# Side-chain replacements in a nanobody directed at human GVINP1

The site on human interferon-induced very large GTPase 1 (GVINP1) poses a mixed chemical problem. Its helices, strands and loops place hydrophobic side chains beside several glutamates and a few lysines, so a binder has to cover nonpolar surface without stranding charged groups away from water or a partner. The binder here is a nanobody (VHH).

Target sequence: DKRLFVLSILGLQSSGKSTVLNALFGLQFTVSAGKCTQGAYMQLLKVEETFTEELGFDFVLAVDTEGLRAPEHSNKSKDRDNELVTFVIGLANLTLINIFGENPSEMQDILQIVVQAFLRMKQVKIFPSCLFVHQNVGEATATDQTMDGRRRLEQKLDEMAAIAAEQEQCLDVTCFSDVIRFDVNTHVYYFAHLWDGNPPMAPPNPRYSHNVQQLKSRILMTATQESRGNIMKISDVKSRVQ

Starting nanobody: QVQLQESGGGLVQPGSSLRLSCAASGFTFDYYGMHWVRQAPGKGPEWVSSISKSGGYTKYATSVKGRFSISRDNPSKTLYLQMNSLRPEDSAVYYCAAGIMYDSSGSPDYRGQGTQVTVSS

The two are predicted to dock like this:
């Protein structure tokens, strides 16, 4: 009976996902959402009744995963992470892909998992939205949205889409934009360091607050657009989560 | 760089009217629901009114319903509160706030510095 906009965040363990969620929502909210059996945590956030008719939803379900860990070479650990990512992406109206810092290995790991999951969603004709959040990068990258950083991310996503397409025998996929609706200029947000210096002695980085506002505005815009046809009821989400 | 700047407060007599304004910058005003919240000395914050992003839906606290009117002008990124038939218990600092969520445990996403309204004879 109540409409639910599902927002999830994915990223590697210790990648600052909680910091992003706290910045987006300001305060922790106590809600009646249940814990997912696949290692995800959910919080139900109530939208003020005055706003619900225009937004098209009554609640936001914030889904936070325990963090993806591809530590050792256990095939069961990889299968668990793939199942979790597929479940979360399939449940969410909008997924934030959180990348912390500039470590190429960590970026490769999360992007590989995410691209595969979106390709699987495409094969079953589910087209969720995503945004990439690249945290704790240098000030120049966070403030001017450099073409070099965006181009490198786009190239890596395209390479991984081509690899995944070959593995899944999807001949109509040659780049990441063939997998989901994606524009590297509008779907990637860069965040500077949270503090100017080392916490707790450093003041908050003012550019972090600006980037959070831009992300909040984009999330609201996406939610308004998605509410036209794909908003689930709470009862539907409960049955899918089991 | 989000800024919410309230204005229009002052000292007035009971029964008077005031119109508060809140100029917004630094965010996409059209996507946010807006609120007025007030705080009297020695008391906690009190929600006064909310308005949806288009202005089509409004809600008021029981203590001000019928006397106050909230409105917004999205092209100029300005929120208003028309306060009529002011009473001494309306004396408070009035804050505008932005966010789609507001509950007893939380604060809105953004809040201004406030403008003082004092109603006294």
């Amino acid at each position: 009976d109540k409409r639910l906009f599902v927002l999830s965040i994915l990223g590697l363990q210790s990648s600052g996902k909680s910091t992003v969620l706290n910045a987006l929502f300001g305060l922790q909210f106590t809600v009646s959402a249940g814990k997912c059996t696949q290692g995800a945590y959910m919080q139900l956030l109530k939208v003020e009744e005055t706003f619900t008719e225009e937004l098209g939803f009554d609640f936001v379900l914030a889904v936070d995963t325990e963090g993806l860990r591809a530590p050792e070479h256990s095939n069961k650990s990889k299968d668990r992470d793939n199942e979790l990512v597929t479940f979360v992406i399939g449940l969410a109206n909008l997924t934030l892909i959180n990348i912390f810092g500039e470590n190429p290995s960590e970026m490769q790991d999360i992007l590989q998992i995410v691209v595969q999951a979106f390709l699987r969603m495409k094969q079953v004709k589910i087209f969720p939205s995503c945004l990439f959040v690249h945290q704790n990068v240098g000030e120049a990258t966070a403030t001017d949205q450099t073409m070099d950083g965006r181009r490198r991310l786009e190239q890596k996503l395209d390479e991984m889409a081509a690899i995944a397409a070959e593995q899944e025998q999807c001949l109509d996929v040659t780049c990441f934009s063939d997998v989901i609706r994606f524009d590297v200029n509008t779907h990637v947000y860069y965040f500077a360091h949270l503090w100017d210096g080392n916490p707790p002695m450093a003041p908050p980085n003012p550019r972090y607050s600006h980037n959070v506002q831009q992300l909040k505005s984009r999330i609201l815009m996406t939610a308004t657009q998605e509410s036209r046809g794909n908003i689930m009821k709470i009862s539907d989400v409960k049955s899918r989560v089991q | 760089q989000v800024q919410l700047q309230e204005s229009g407060g002052g000292l007035v007599q009971p029964g008077s009217s005031l119109r508060l304004s809140c100029a917004a910058s630094g965010f996409t005003f059209d996507y946010y629901g807006m609120h007025w919240v007030r705080q009297a000395p020695g008391k906690g914050p009190e929600w006064v009114s909310s308005i949806s992003k288009s202005g089509g839906y409004t809600k008021y606290a029981t203590s001000v319903k019928g006397r106050f009117s909230i409105s917004r002008d999205n092209p100029s990124k300005t929120l208003y509160l028309q306060m009529n038939s002011l009473r001494p218990e309306d004396s408070a600092v009035y804050y505008c706030a932005a966010g789609i969520m507001y509950d007893s445990s939380g604060s809105p996403d953004y809040r201004g510095q406030g403008t003082q309204v004092t109603v006294s004879s």

All structures and binding effects described here are model predictions, not experimental findings. Numbering is sequential along each chain and follows no antibody scheme. Each variant is made from, and compared with, the best design so far, called the template. Replacements are always in the binder, and target residues are marked as such.

## 1. G26S + M101W

G26S + M101W reads as a predicted loss for binding. In the template, M101 in CDR3 rests against a hydrophobic patch formed by target F25, L45 and V60, while G26 in CDR1 only grazes target Q213. The variant cannot be placed reliably, so its contacts are unknown. Tryptophan may be too bulky for the space that flexible methionine occupies, although the loss of glycine could also matter. The template is unchanged.

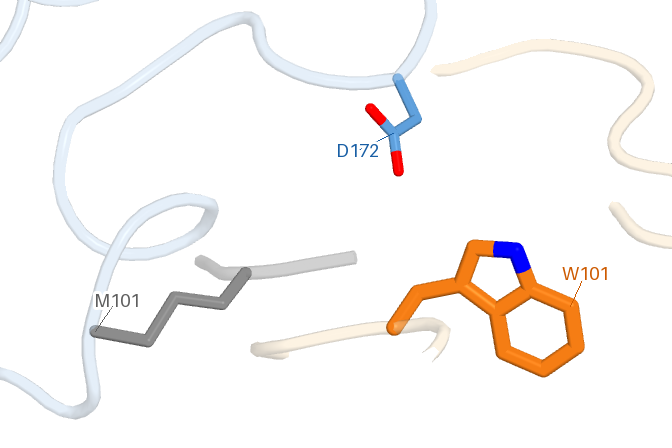
M101W near target D172, with the old binder laid onto the new pose, the old side chain gray, the new one orange and the target residue blue. These views use one predicted model apiece and draw its polar contacts as dashes; the text follows the consensus of the predictions, so the two can differ.

## 2. Y57R + I100M

Modelled with the target, Y57R + I100M is seemingly a weaker binder. Y57 in CDR2 lies against target T50, E53 and E54. I100 in CDR3 forms a backbone hydrogen bond with target E48 and meets target F51, L55, F57 and L220. No dependable pose emerges for the variant. Exchanging a ring and a branched side chain for flexible ones plausibly loosens this packing, and neither replacement is kept.

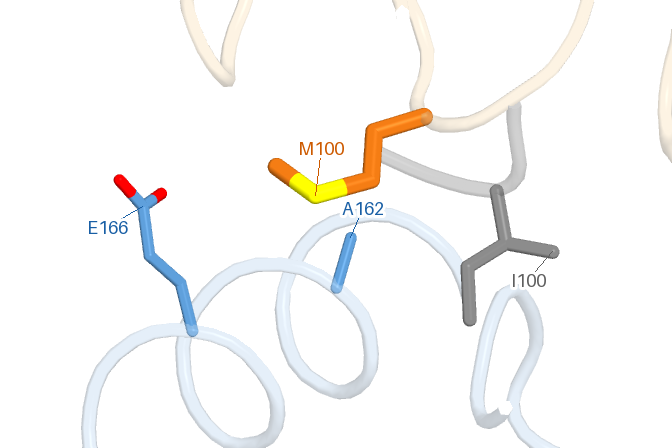
I100M with target A162 and E166, the old binder superimposed on the new pose.

## 3. K59R + M101L

K59R + M101L is predicted to be an affinity-enhancing change. K59 in CDR2 forms a salt bridge with target E49, whereas R59 pairs with both target E48 and E49 and hydrogen-bonds to target T50. Binder H35 also gains contact with target E48. L101 keeps target L45 but gives up target F25 and V60. Arginine's broad guanidinium group suits this acidic stretch and may explain the gain, though its effect is not isolated. Both replacements enter the template.

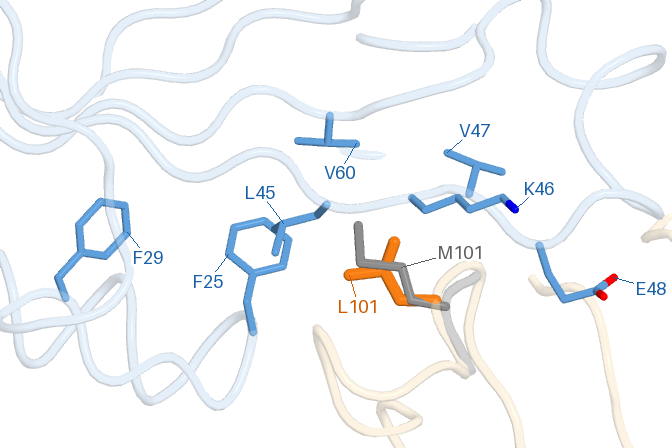
M101L among target F25, F29, L45, V47 and V60.

## 4. Y110W

Y110W roughly matches the template in computed binding. Y110 in CDR3 only brushes target Q213 and K216, while the larger indole lies against both and reaches target Y208. Binder Q1 and Y32 also acquire hydrogen bonds to the target. The added contacts do not explain the flat result, and tyrosine stays.

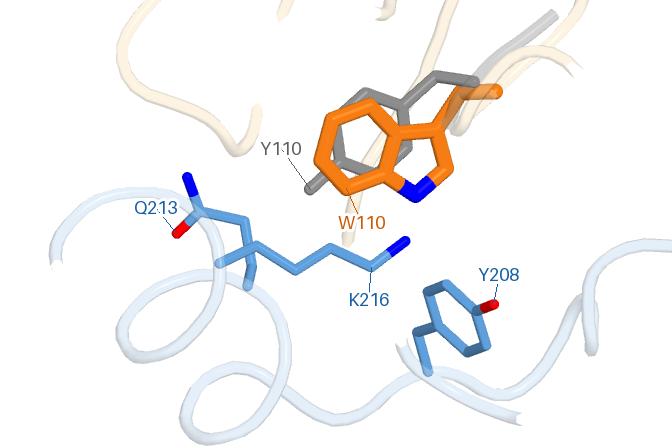
Y110W beside target Y208, Q213 and K216.

## 5. S50H + G55Y

S50H + G55Y amounts to a large predicted loss for binding. Both replacements enlarge small CDR2 residues: S50 sits against target T50 and F51, and G55 skims target E54. The variant has no trustworthy pose. Histidine may crowd the interface, or tyrosine may disturb a turn that needs glycine's flexibility. The pair is dropped.

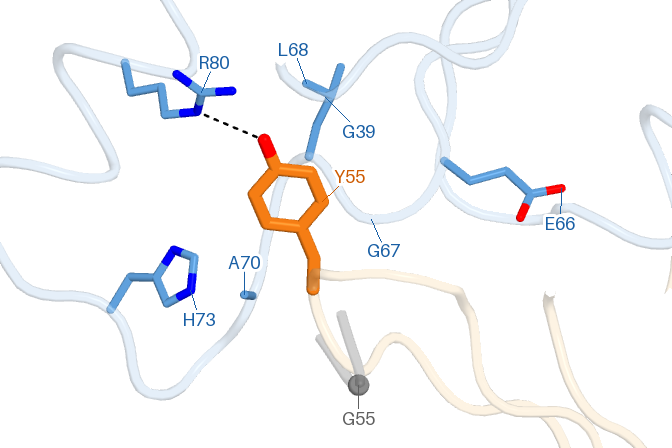
G55Y near target E66, L68, H73 and R80, the old binder overlaid on the new pose.

## 6. Y102T + S107H

In the modelled complex, Y102T + S107H appears to be a stronger binder. Y102 in CDR3 makes only glancing contact with target E48. T102 settles against target K46 and E48 and forms a backbone-to-backbone hydrogen bond with the former, whose backbone also bonds to binder S105. Further along CDR3, S107 has no steady contact, and H107 just reaches target G26. Threonine favors an extended backbone, which may help the loop pair with the target strand, but histidine could contribute too. Both are carried forward.

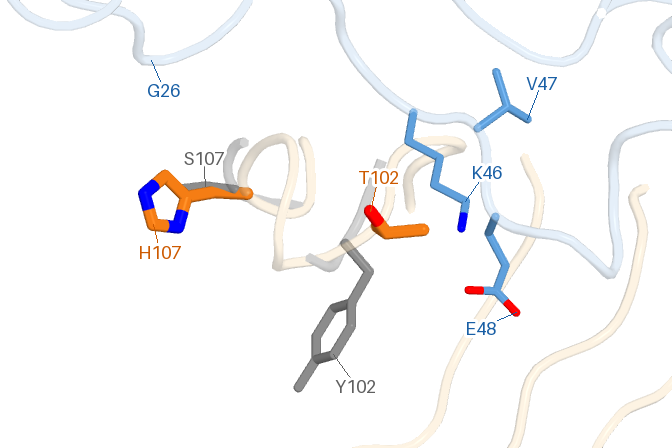
Y102T + S107H with target G26, K46, V47 and E48.

## 7. A98R + L101F + H107R

A98R + L101F + H107R is expected to reduce affinity sharply. In the template's CDR3, A98 has no lasting target contact, L101 meets target L45 and V47, and H107 grazes target G26. The variant's placement is too uncertain to assign contacts. Adding two arginines to one loop might alter its shape or repel target lysines, but this variant cannot single out a cause. The template stands.

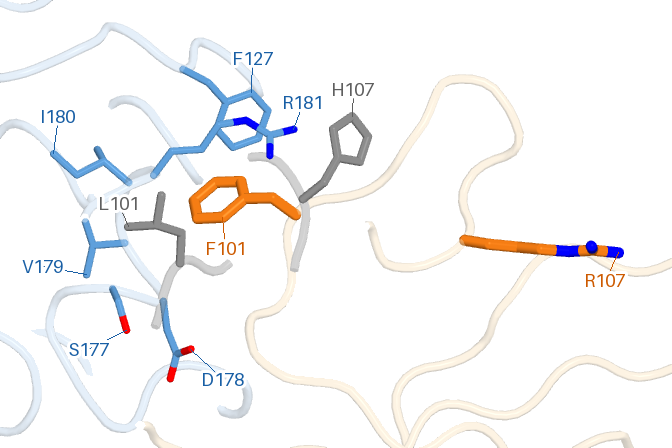
L101F + H107R near target F127, D178, I180 and R181, the old binder laid onto the new pose.

## 8. G99F

Against the template, G99F comes out about level in predicted binding. This CDR3 position makes only marginal contact with target F51 as either glycine or phenylalanine. Elsewhere, binder K53 gains a hydrogen bond to target T224, and binder L101 adds target F25 and K46. However, binder S50 loses target F51, and binder I100 loses target L55 and F57. These shifts may cancel, and glycine is retained.

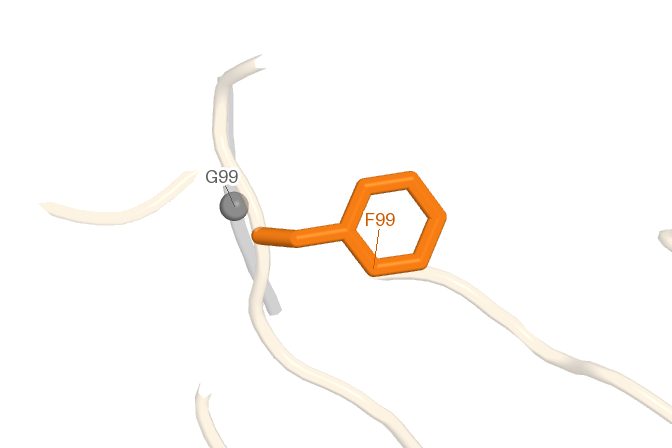
G99F, with no target residue close enough to be drawn.

## 9. D30S + R59N + H107E

D30S + R59N + H107E registers as a computed loss for binding. R59 holds a salt bridge to target E48 and a hydrogen bond to target T50. The variant adopts a different pose, in which N59 lies against target L171 and bonds to its backbone. Position 30 in CDR1 has no steady contact before or after, and E107 loses the faint contact with target G26. Removing the positive charge at 59 probably releases an anchor, although the other replacements may share responsibility. None is kept.

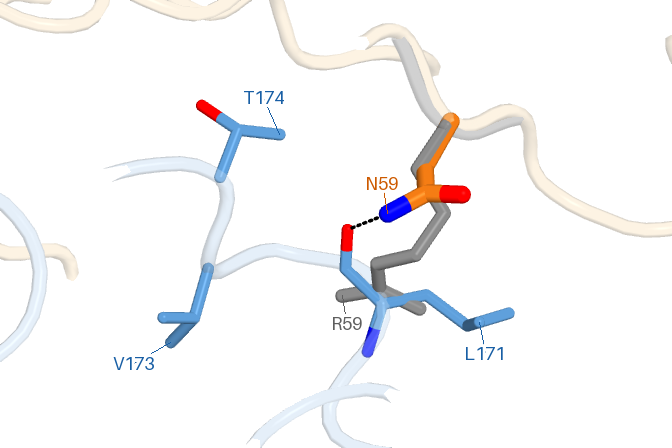
R59N with target L171, V173 and T174, the old binder superimposed on the new pose.

## 10. S7T + S69T + L101F

As modelled, S7T + S69T + L101F seems little different as a binder. Framework positions 7 and 69 make no steady target contact in either form. F101 keeps leucine's contacts with target L45 and V47 and extends to target F25 and V60, while the backbone of binder G26 bonds to target Q213. Losses elsewhere may offset this: binder Y31 leaves target S217, binder I100 leaves target L220, and binder R59 loses its hydrogen bond to target T50. The template remains as it is.

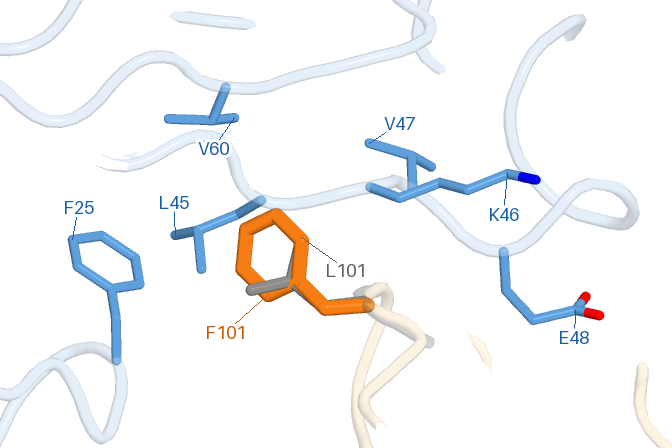
L101F among target F25, L45, V47 and V60.

## 11. A98R + L101F + S104E

A98R + L101F + S104E is computed to enhance affinity. Unlike alanine, R98 reaches the target, hydrogen-bonding to its Q213 despite the like charge of target K216 nearby. F101 adds target F25, K46 and V60 to leucine's contacts, while position 104 in CDR3 still has no steady partner. Binder Y32 gains a hydrogen bond to target S217, though binder S50 and I100 lose packing around target F51.

A98R + L101F also occurs in variant 7, so the opposite outcomes trace to H107R there, S104E here, or both. Charge balance within CDR3 is one plausible explanation. All three replacements join the template.

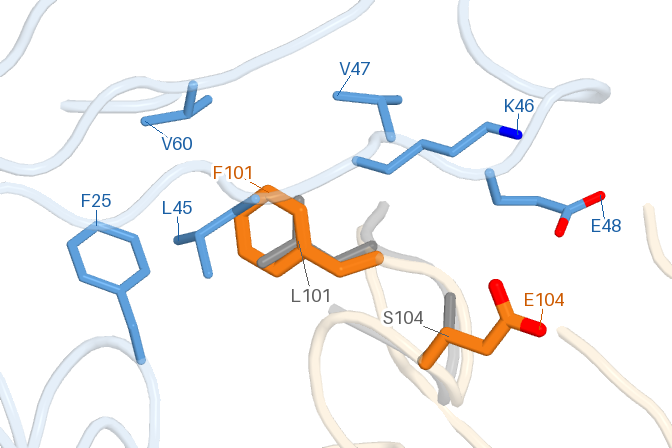
L101F + S104E with target F25, L45, K46, V47 and V60.

## 12. M34V + D109W

M34V + D109W underperforms the template by a wide margin in predicted binding. D109 in CDR3 forms a salt bridge with target K216, while M34 in CDR1 scarcely meets target F51. No reliable pose is found. Tryptophan cannot keep the salt bridge, which may matter especially with binder R98 near the same lysine, and valine could separately disturb the nanobody's core. Neither is adopted.

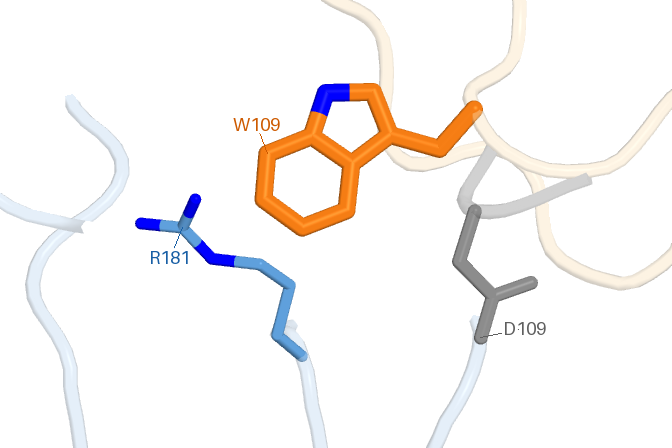
D109W near target R181, the old binder overlaid on the new pose.

## 13. T28E + D30S + H107R

T28E + D30S + H107R reads as a large predicted loss for binding. T28 in CDR1 only brushes target S217, and binder D30 and H107 have no steady contact in this template. The variant cannot be positioned with confidence, and the old contacts do not explain the result. H107R is shared with variant 7, which makes it suspect, but it is never tested alone. The template is unchanged.

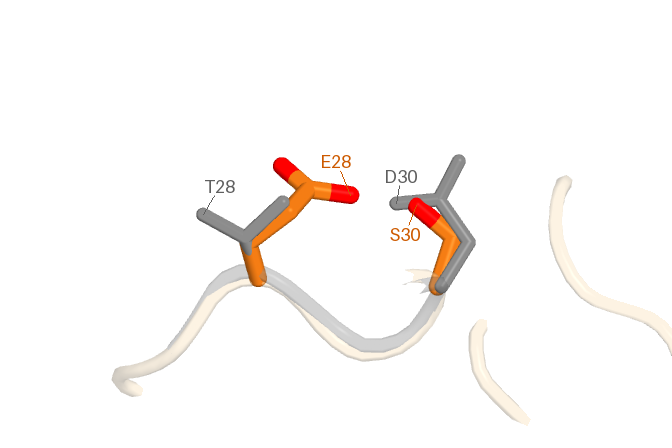
T28E + D30S, the old binder laid onto the new pose, with no target residue near enough to be drawn.

## 14. H35V + S52I + R98L

Modelled with the target, H35V + S52I + R98L is seemingly a far weaker binder. H35 in CDR1 lies against target E48 and F51, S52 in CDR2 hydrogen-bonds to target E54, and R98 in CDR3 bonds to target Q213. The variant yields no credible pose. Its aliphatic side chains cannot form these hydrogen bonds, which plausibly leaves polar target groups unsatisfied. The set is discarded.

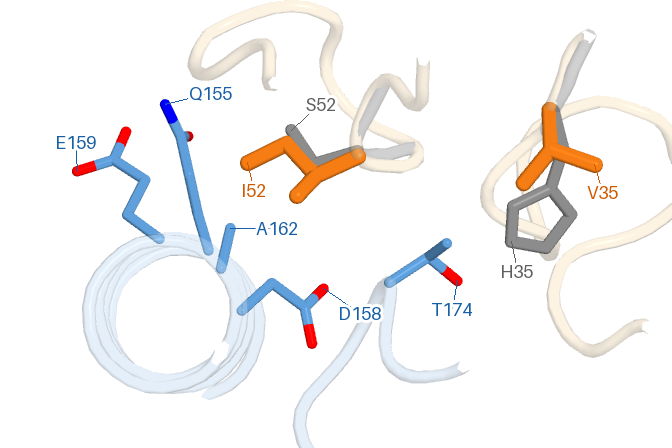
S52I + H35V near target Q155, D158, E159, A162 and T174, the old binder superimposed on the new pose.

## The final design and what the target favors

The best design is variant 11, which differs from the start by K59R + A98R + M101F + Y102T + S104E + S107H. Its predicted binding is far better than that of the starting nanobody, and its interface is modelled with moderate confidence.

Final nanobody: QVQLQESGGGLVQPGSSLRLSCAASGFTFDYYGMHWVRQAPGKGPEWVSSISKSGGYTRYATSVKGRFSISRDNPSKTLYLQMNSLRPEDSAVYYCARGIFTDESGHPDYRGQGTQVTVSS

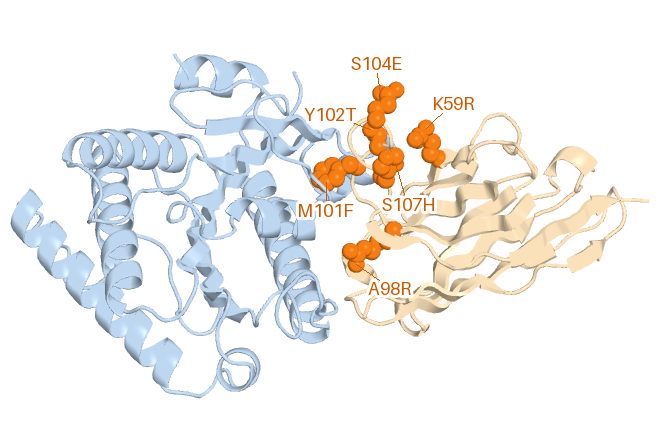
The final complex, with the target pale blue, the binder pale orange and the side chains that differ from the start shown as orange spheres.

The predictions favor a CDR3 that pairs its backbone with target E48 and K46 through binder positions 100 and 102, here the β-branched isoleucine and threonine. Between them, position 101 suits a hydrophobic side chain facing target L45 and its neighbors. Phenylalanine covers more of this patch than leucine, though that alone brings no evident gain.

Around this core, the models favor polar complements: arginine at 59 for target E48, serines at 52 and 54 for target E54, aspartate at 109 for target K216 and, in the company of binder F101 and E104, arginine at 98 for target Q213. Binder Y31, Y32, H35 and Y57 supply ring packing against the target's helices.

The predictions disfavor variants that strip out these polar partners, add bulk at 50 and 55, or carry Y57R + I100M, tryptophan at 101 or arginine at 107, although each warning rests on combined replacements. Larger aromatic side chains at 99 or 110 bring no clear predicted benefit, even when they add contacts.